Reading the interface of a minibinder against an Htaa domain protein

The target was an Htaa domain-containing protein from Brevibacterium, possibly just one domain of it. Its site was rich in arginine: R32, R35 and R36 in a helical stretch, R10 and R81 on strands, and R128 and R156 in loops. Another loop presented F54, and the stretch from A151 onward offered backbone for hydrogen bonding.

The target sequence was: MTTLTLHSRRTGIPARYEITGAGFPATRIGSRTLRRGGEIDIDGARFALTSGSFGTAYTLRPAAHANAPDGSAQPVATAERTGTTGWTIAAGDRDYRLAPAPDSRDLELRDGDGALCGRIGRTGWSSRVIGAEFDGLDRPLAVFVLCLGLATGQRRRRTVTVAGG

The starting binder, 64 residues forming three helices and two strands, was: SREELEALYEEYKDRFDEYGVSLFFLDGDIEFNEVDEEAAARNPDIVERLKQEVAERYREIKNR

Predicted structure:
């Protein structure tokens, strides 16, 4: 089992994120890419991140496969938001759930058997620096999961029920 | 309609992002997550006004 440790530093207005980890080049992602999708370089390879309707779906694909006409190219991962319980993630034949921890503001990543295989959270007082640890994830998948955490946020969530008028 | 909700979401998502807030439309709910709490705190009156605006327009669409 290999533990991958990542850090994300948010700077600028609009926000820019620099994701670093031992042994691979920094991955740089703008807020626009997190919200609308775009291309990102991860570990020397180019990927396409796409964002679905309402901010509730994401897909990461190798950029060379983005033009596949029948959609037969395998994505690195897909993710869908599941109510207030977080994200369901599929990567090949593996499944994951990214969800808030019960007693902290961290996000926990669990596999299909429910085993904890990752955590995303603040490493200090500032929300500008987020740390993550993942067990058994390769680098593109780890960066994708961290991007979900960045898009979701770590400190506050406010929900407005709109059905009752 | 779904098309009206998609248009509403697209209209507001970038406005909230400018203030460090992520917008999500869920089934019957709107989530406002302050991913950059310092940015959101700089303009609390604007952020609250935007939340009220999008909630009202969402209700109008759902009530048609």
């Amino acid at each position: 089992m290999t533990t991958l440790t990542l850090h994300s530093r948010r700077t600028g207005i609009p926000a820019r994120y620099e994701i670093t980890g031992a042994g691979f080049p920094a991955t740089r992602i703008g807020s626009r890419t997190l919200r609308r999708g775009g291309e990102i370089d991860i570990d020397g390879a180019r990927f396409a991140l796409t964002s679905g309707s309402f901010g509730t779906a994401y897909t990461l694909r190798p950029a060379a496969h983005a033009n596949a006409p029948d959609g037969s190219a395998q994505p690195v991962a897909t993710a869908e938001r599941t109510g207030t319980t977080g994200w369901t993630i599929a990567a090949g034949d593996r499944d994951y759930r990214l969800a808030p921890a019960p007693d902290s503001r961290d996000l926990e990543l669990r596999d299909g058997d429910g085993a904890l295989c990752g955590r995303i959270g603040r490493t200090g007082w500032s929300s500008r620096v987020i740390g993550a640890e993942f067990d058994g994830l390769d680098r593109p998948l780890a960066v994708f999961v961290l991007c979900l955490g960045l898009a979701t946020g770590q400190r506050r969530r406010r929900t407005v029920t709109v059905a009752g008028g | 309609s779904r098309e009206e909700l998609e248009a509403l979401y697209e209209e507001y998502k970038d406005r909230f992002d400018e203030y460090g807030v992520s917008l999500f439309f869920l089934d019957g709910d709107i989530e406002f997550n302050e991913v950059d709490e310092e940015a959101a705190a700089r303009n609390p009156d604007i952020v609250e006004r935007l939340k009220q605006e999008v909630a009202e327009r969402y209700r109008e669409i759902k009530n048609r």

Every structure here was predicted, and every verdict on binding was computed from those structures, not measured. Each variant was compared with the parent sequence, meaning the best design up to that point.

The first variant carried E48K, in the binder's third helix, where E48 had no lasting contact with the target. On taking this edit, the binder was predicted to engage less well. The model could not place it reliably, and the contacts did not explain the loss. Added positive charge may have been unwelcome near so many arginines.

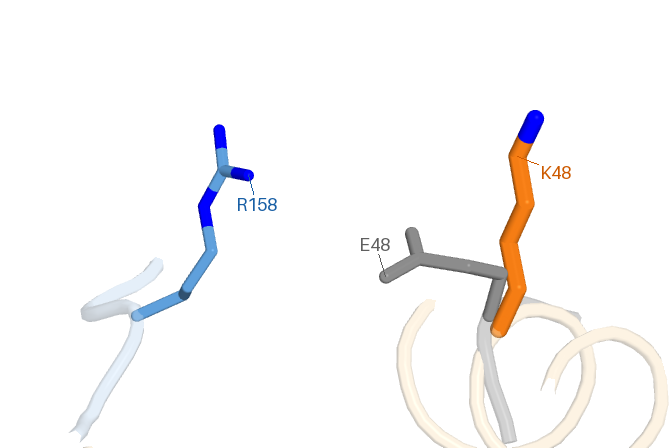
E48K near target R158, with the old side chain gray, the new one orange and the target blue. Dashes in these pictures mark polar contacts in a single prediction; the description keeps to bonds found in a majority of the models.

Next came L5V/L26A/E48K. Binder L5, in the first helix, rested on target F54, while L26, in the first strand, grazed target T56, R81 and G83. Where these edits were made, predicted affinity fell sharply, and the pose was uncertain. The drop exceeded that of E48K alone, suggesting a further cost from shortening one or both leucines.

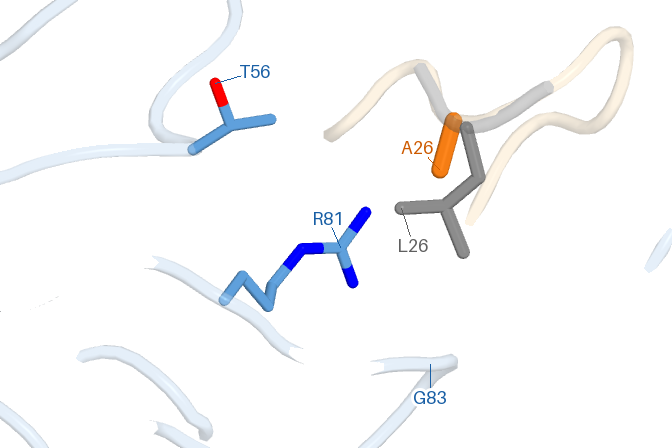
L26A with target T56, R81 and G83.

R2L/Y9H/E31D changed binder R2, which brushed target S53 and F54; Y9, which lay against F54 and hydrogen-bonded to the target's G55 backbone; and E31, in the second strand, which formed salt bridges with target R81 and R157. With the parent sequence as the baseline, these edits lowered predicted affinity. No dependable pose emerged. A smaller ring or a shorter acid might each have reached its partners less well.

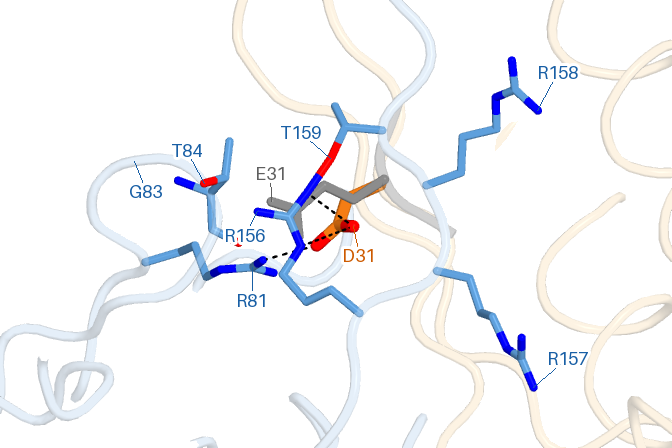
E31D among target residues including R81 and R157.

In S22D/E37H, the binder's first-strand S22 had hydrogen-bonded to target R35 and the A151 backbone, and its second-helix E37 had paired with target R155. Predicted binding went far down, leaving the placement unresolved. Aspartate cannot donate a hydrogen bond as serine does, and histidine lacks glutamate's negative charge, so either could have been responsible.

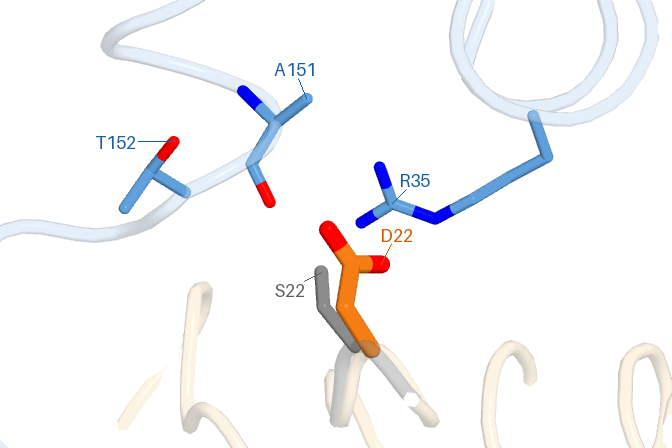
S22D laid onto the parent's pose, with target R35, A151 and T152.

E6Q/E37K altered that same glutamate along with binder E6, which hydrogen-bonded to target S53 and touched F54. With these edits, expected engagement was severely impaired, and no trustworthy pose was found. Removing one negative charge and reversing another plausibly suited this basic surface poorly.

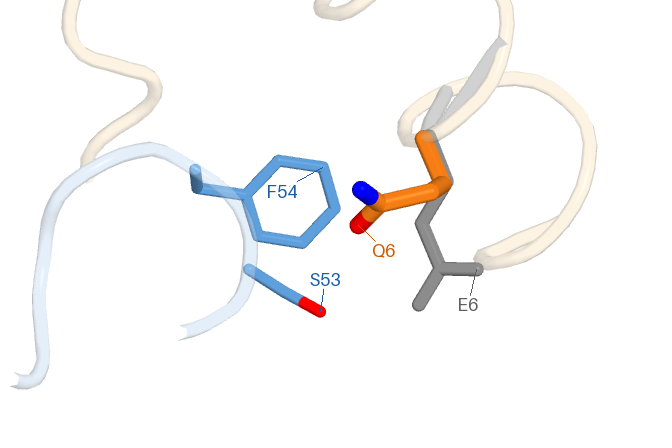
E6Q laid onto the parent's pose, with target S53 and F54.

L26E/I30F/N33E combined an edit at the lightly engaged L26 with two in the binder's second strand. I30 paired its backbone with target V160 and leaned on V162, while N33 hydrogen-bonded to the target's T152 backbone and touched R157. Predicted affinity dropped steeply, with no clear placement. Extra acid was evidently not enough, perhaps because glutamate cannot replace asparagine as a hydrogen-bond donor.

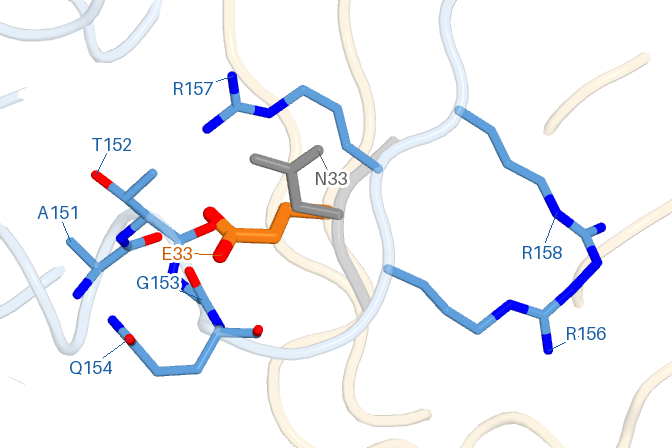
N33E laid onto the parent's pose, with target residues including T152 and R157.

G28W/I30N changed I30 together with the binder's loop residue G28, whose backbone bonded to that of target V162. Relative to the parent sequence, the pair greatly lowered predicted affinity, and the complex could not be modelled with confidence. Tryptophan may have strained the turn, or asparagine may have weakened the strand and its nonpolar contact.

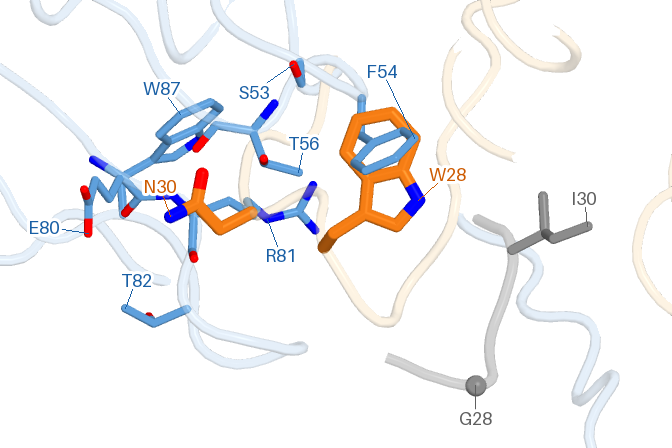
I30N and G28W laid onto the parent's pose, with target residues including F54, R81 and W87.

N33T changed only the binder asparagine that reached the target's T152 backbone. Predicted binding went down, and the pose became doubtful. Threonine can donate a hydrogen bond but is shorter and branched, so this position probably depended on the amide's reach and geometry.

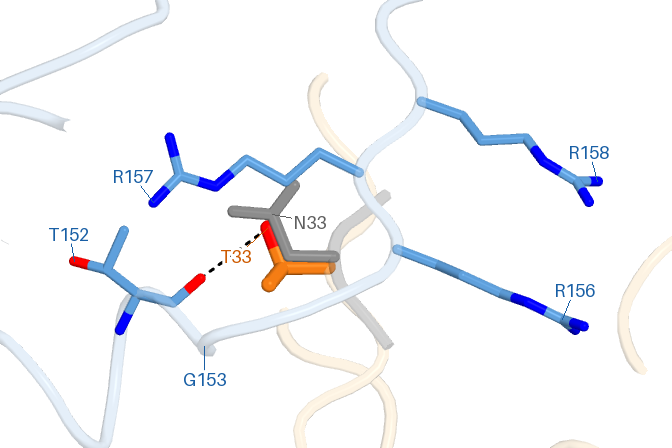
N33T with target residues including T152, G153 and R157.

K13V/F16L lay in the binder's first helix. K13 pressed against target R36, positive charge beside positive charge, and F16 had no regular target contact. Once the binder took on these edits, its predicted engagement was greatly enhanced, and this became the parent sequence. V13 only grazed target R35 and R36, and L16 stayed out of contact. Elsewhere, binder R2 settled on target F54 and L26 on R81, though D17 lost its salt bridge to R35. Relief of repulsion was a likely reason, but the edits were never separated.

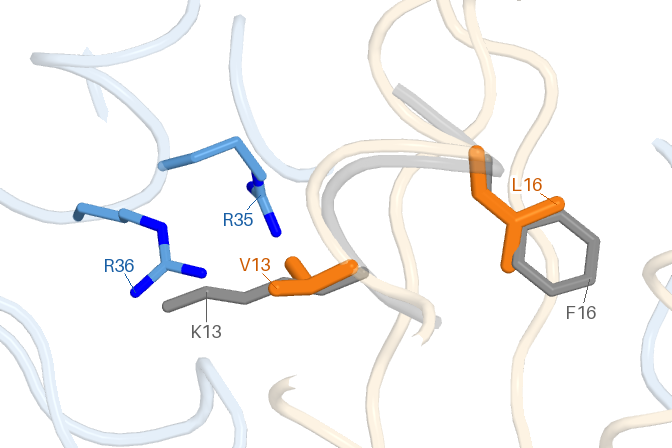
K13V and F16L with target R35 and R36.

V13Y/F24V/F32W changed the new valine and two binder strand residues. F24 lay against target R35, G55 and T152, while F32 paired its backbone with target R158 and touched V160. Here predicted affinity fell a long way. Y13 reached target R35, but V24 contacted R81 in place of the former partners, and W32 had no persistent contact. Losing both phenylalanine anchors probably outweighed any gain.

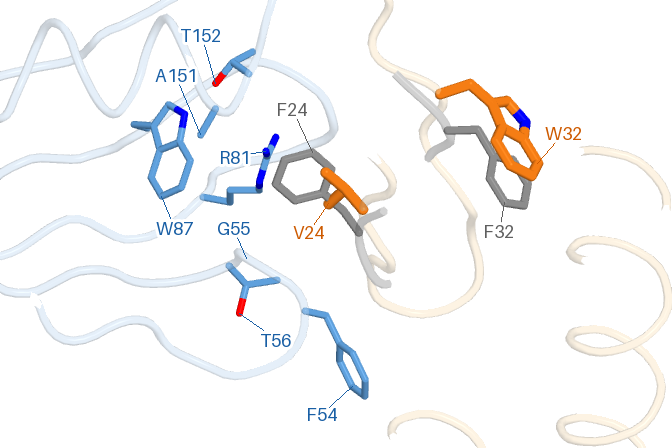
F24V and F32W with target residues including G55, R81 and T152.

R2L/L26N/F32I replaced the binder residues resting on target F54, R81 and V160, respectively. Against the parent sequence, it lowered predicted affinity substantially and yielded no reliable pose. Several packing surfaces changed at once, so the cost could not be assigned to any one.

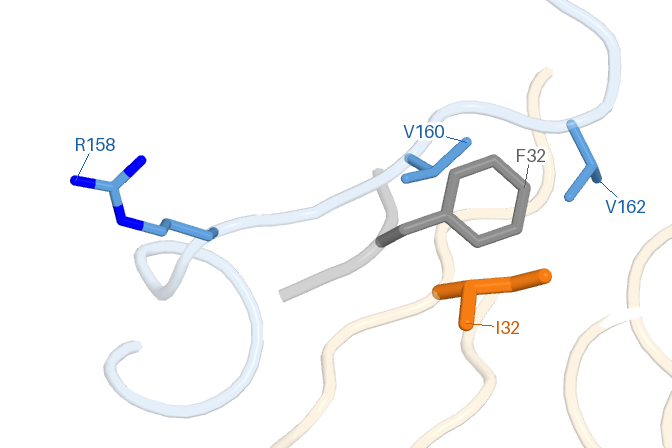
F32I with target R158, V160 and V162.

A39E sat in the binder's second helix, where alanine had no sustained target contact. Predicted binding went up, and the edit joined the parent sequence. E39 formed a salt bridge with target R128, and binder D17 gained one with target R10, although V35 and E37 lost hydrogen bonds to target S127. Putting an acid at an unused position within reach of an arginine probably explained the gain.

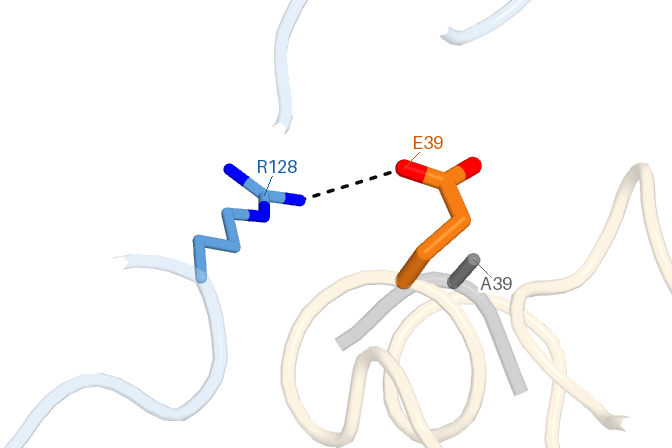
A39E with target R128.

R2Q/E31D/K51L changed binder R2, against target F54; E31, bridged to target R81 and R157; and third-helix K51, which skimmed target R158. With these edits, expected engagement was heavily impaired, and the placement was uncertain. Both variants carrying E31D had lost ground, hinting that glutamate's length mattered, but both had also changed R2.

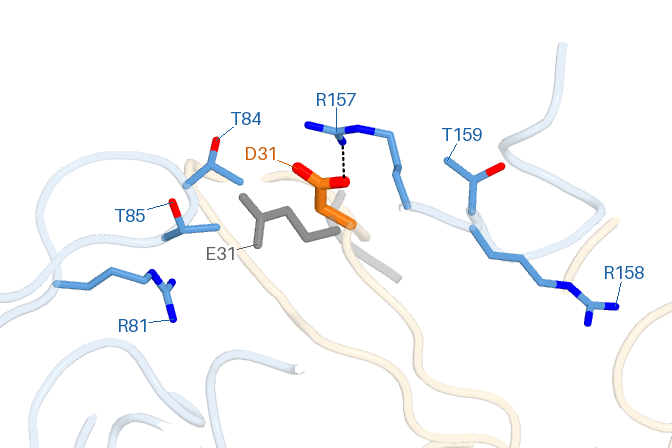
E31D among target residues including R81, T85 and R157.

L26D put an acid where the binder's leucine leaned on target R81. Where this edit was made, predicted affinity declined. D26 formed no salt bridge and merely brushed target G83, while binder F24 shifted from target T152 toward R81. Arginine has a hydrocarbon stem as well as a charged tip, and leucine's size and nonpolar surface seemed to fit it better, consistent with the earlier losses involving alanine, glutamate and asparagine here.

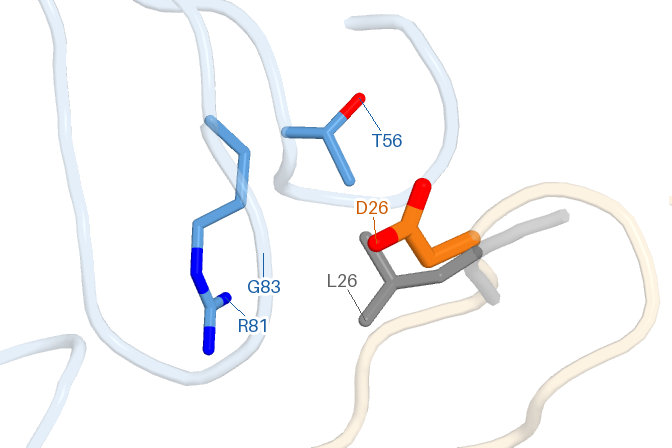
L26D with target T56, R81 and G83.

K62L lay late in the binder's third helix, where lysine just reached target V162. Compared with the parent sequence, it kept predicted affinity near baseline and was not carried forward. L62 did nestle against V162, but this peripheral contact apparently added little.

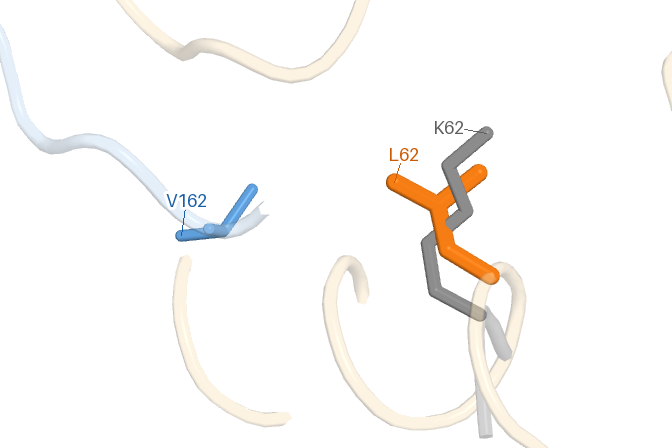
K62L with target V162.

G28F/F32W enlarged the binder residues whose backbones paired with target V162 and R158. Predicted binding went down. F28 had no stable contact, W32 only skimmed target R156, and binder D29 lost its hydrogen bond to target T161. The larger side chains may have disturbed the strand's alignment with the target.

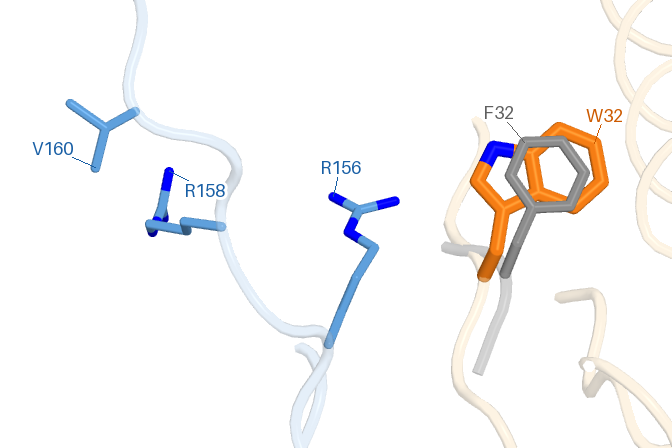
F32W with target R156, R158 and V160.

E10Y/D14L/E34D changed three binder acids. In the first helix, E10 formed a salt bridge with target R36, and D14 with R32 and R36; in the second strand, E34 had no consistent contact. On taking these edits, the binder was predicted to engage better, and it became the parent sequence. Y10 lay against target R36, L14 against R32 and R35, and V13 now met R35. D34 paired its backbone with target Q154 and formed a salt bridge with R156. Nonpolar packing may have served those helical arginines better than exposed salt bridges, though D34 could equally have supplied the gain.

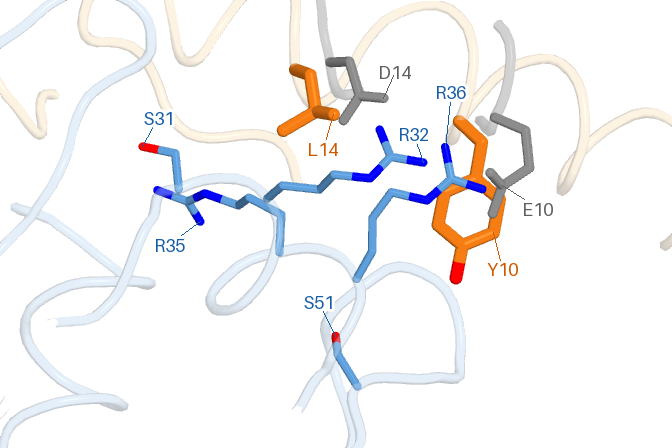
D14L and E10Y with target residues including R32, R35 and R36.

F25K/E38S changed binder F25, which contacted target F54 through both ring and backbone, and E38, which hydrogen-bonded to target S126 and bridged to R128. Predicted affinity dropped sharply, and the pose shifted. K25 kept both kinds of contact with F54, but S38 scarcely reached R128, and binder E31 lost its bridge to target R81. The missing acid and the added positive charge were both plausible causes.

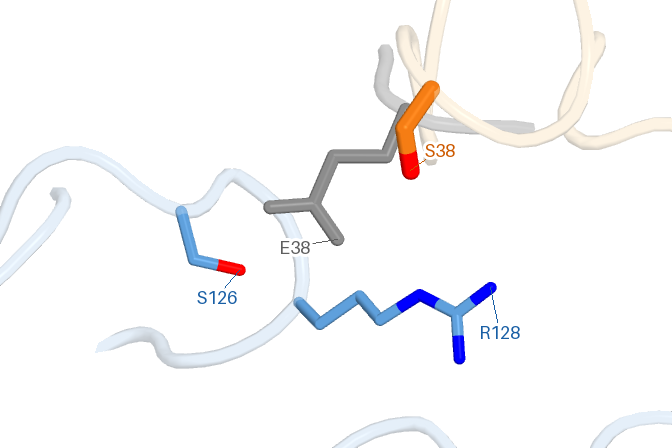
E38S with target S126 and R128.

L14A trimmed the binder leucine lying against target R32 and R35. With the parent sequence as the baseline, it greatly lowered predicted affinity. A14 held no lasting contact, and a new backbone hydrogen bond from binder Y10 to target R36 did not compensate. This single edit suggested that the position needed enough bulk to reach the arginines.

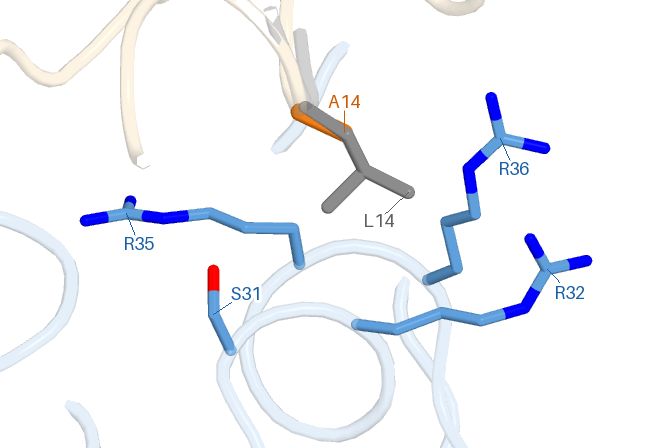
L14A with target S31, R32, R35 and R36.

The best design overall carried E10Y/K13V/D14L/F16L/E34D/A39E. It had a confidently modelled interface and was predicted to bind far better than the start.

Its sequence was: SREELEALYYEYVLRLDEYGVSLFFLDGDIEFNDVDEEEAARNPDIVERLKQEVAERYREIKNR

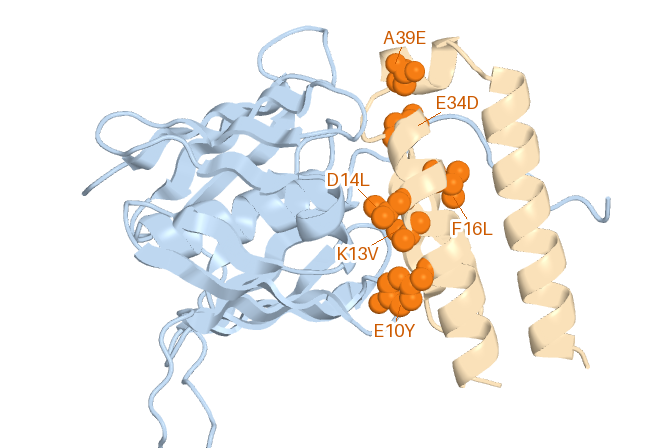
The final complex, with the target pale blue, the binder pale orange and side chains differing from the start as orange spheres.

The predictions favored treating this target's arginines in two ways. Target R32, R35 and R36 were best met by hydrophobic or aromatic side chains at binder positions 10, 13 and 14, with the clearest evidence for L14, and the stem of target R81 suited L26. Elsewhere the predictions favored acids: binder D36, E38 and E39 around target R128, D17 by R10 and R35, E31 by R81, D34 by R156, and E37 by R105 and R122. Of these, only E39 was tested alone.

The favored design also surrounded target F54 with binder R2, L5, E6, Y9 and F25, laid F24 against target G55 and T152, and kept S22 and N33 as hydrogen-bond partners for the T152 backbone. Early contacts with target V160 and V162 were absent from its interface. The predictions argued against added positive charge, shrinking L14, or replacing L26 or N33, and less directly against bulky replacements at G28 and F32. An acid appeared to help where it reached an arginine without giving up better packing.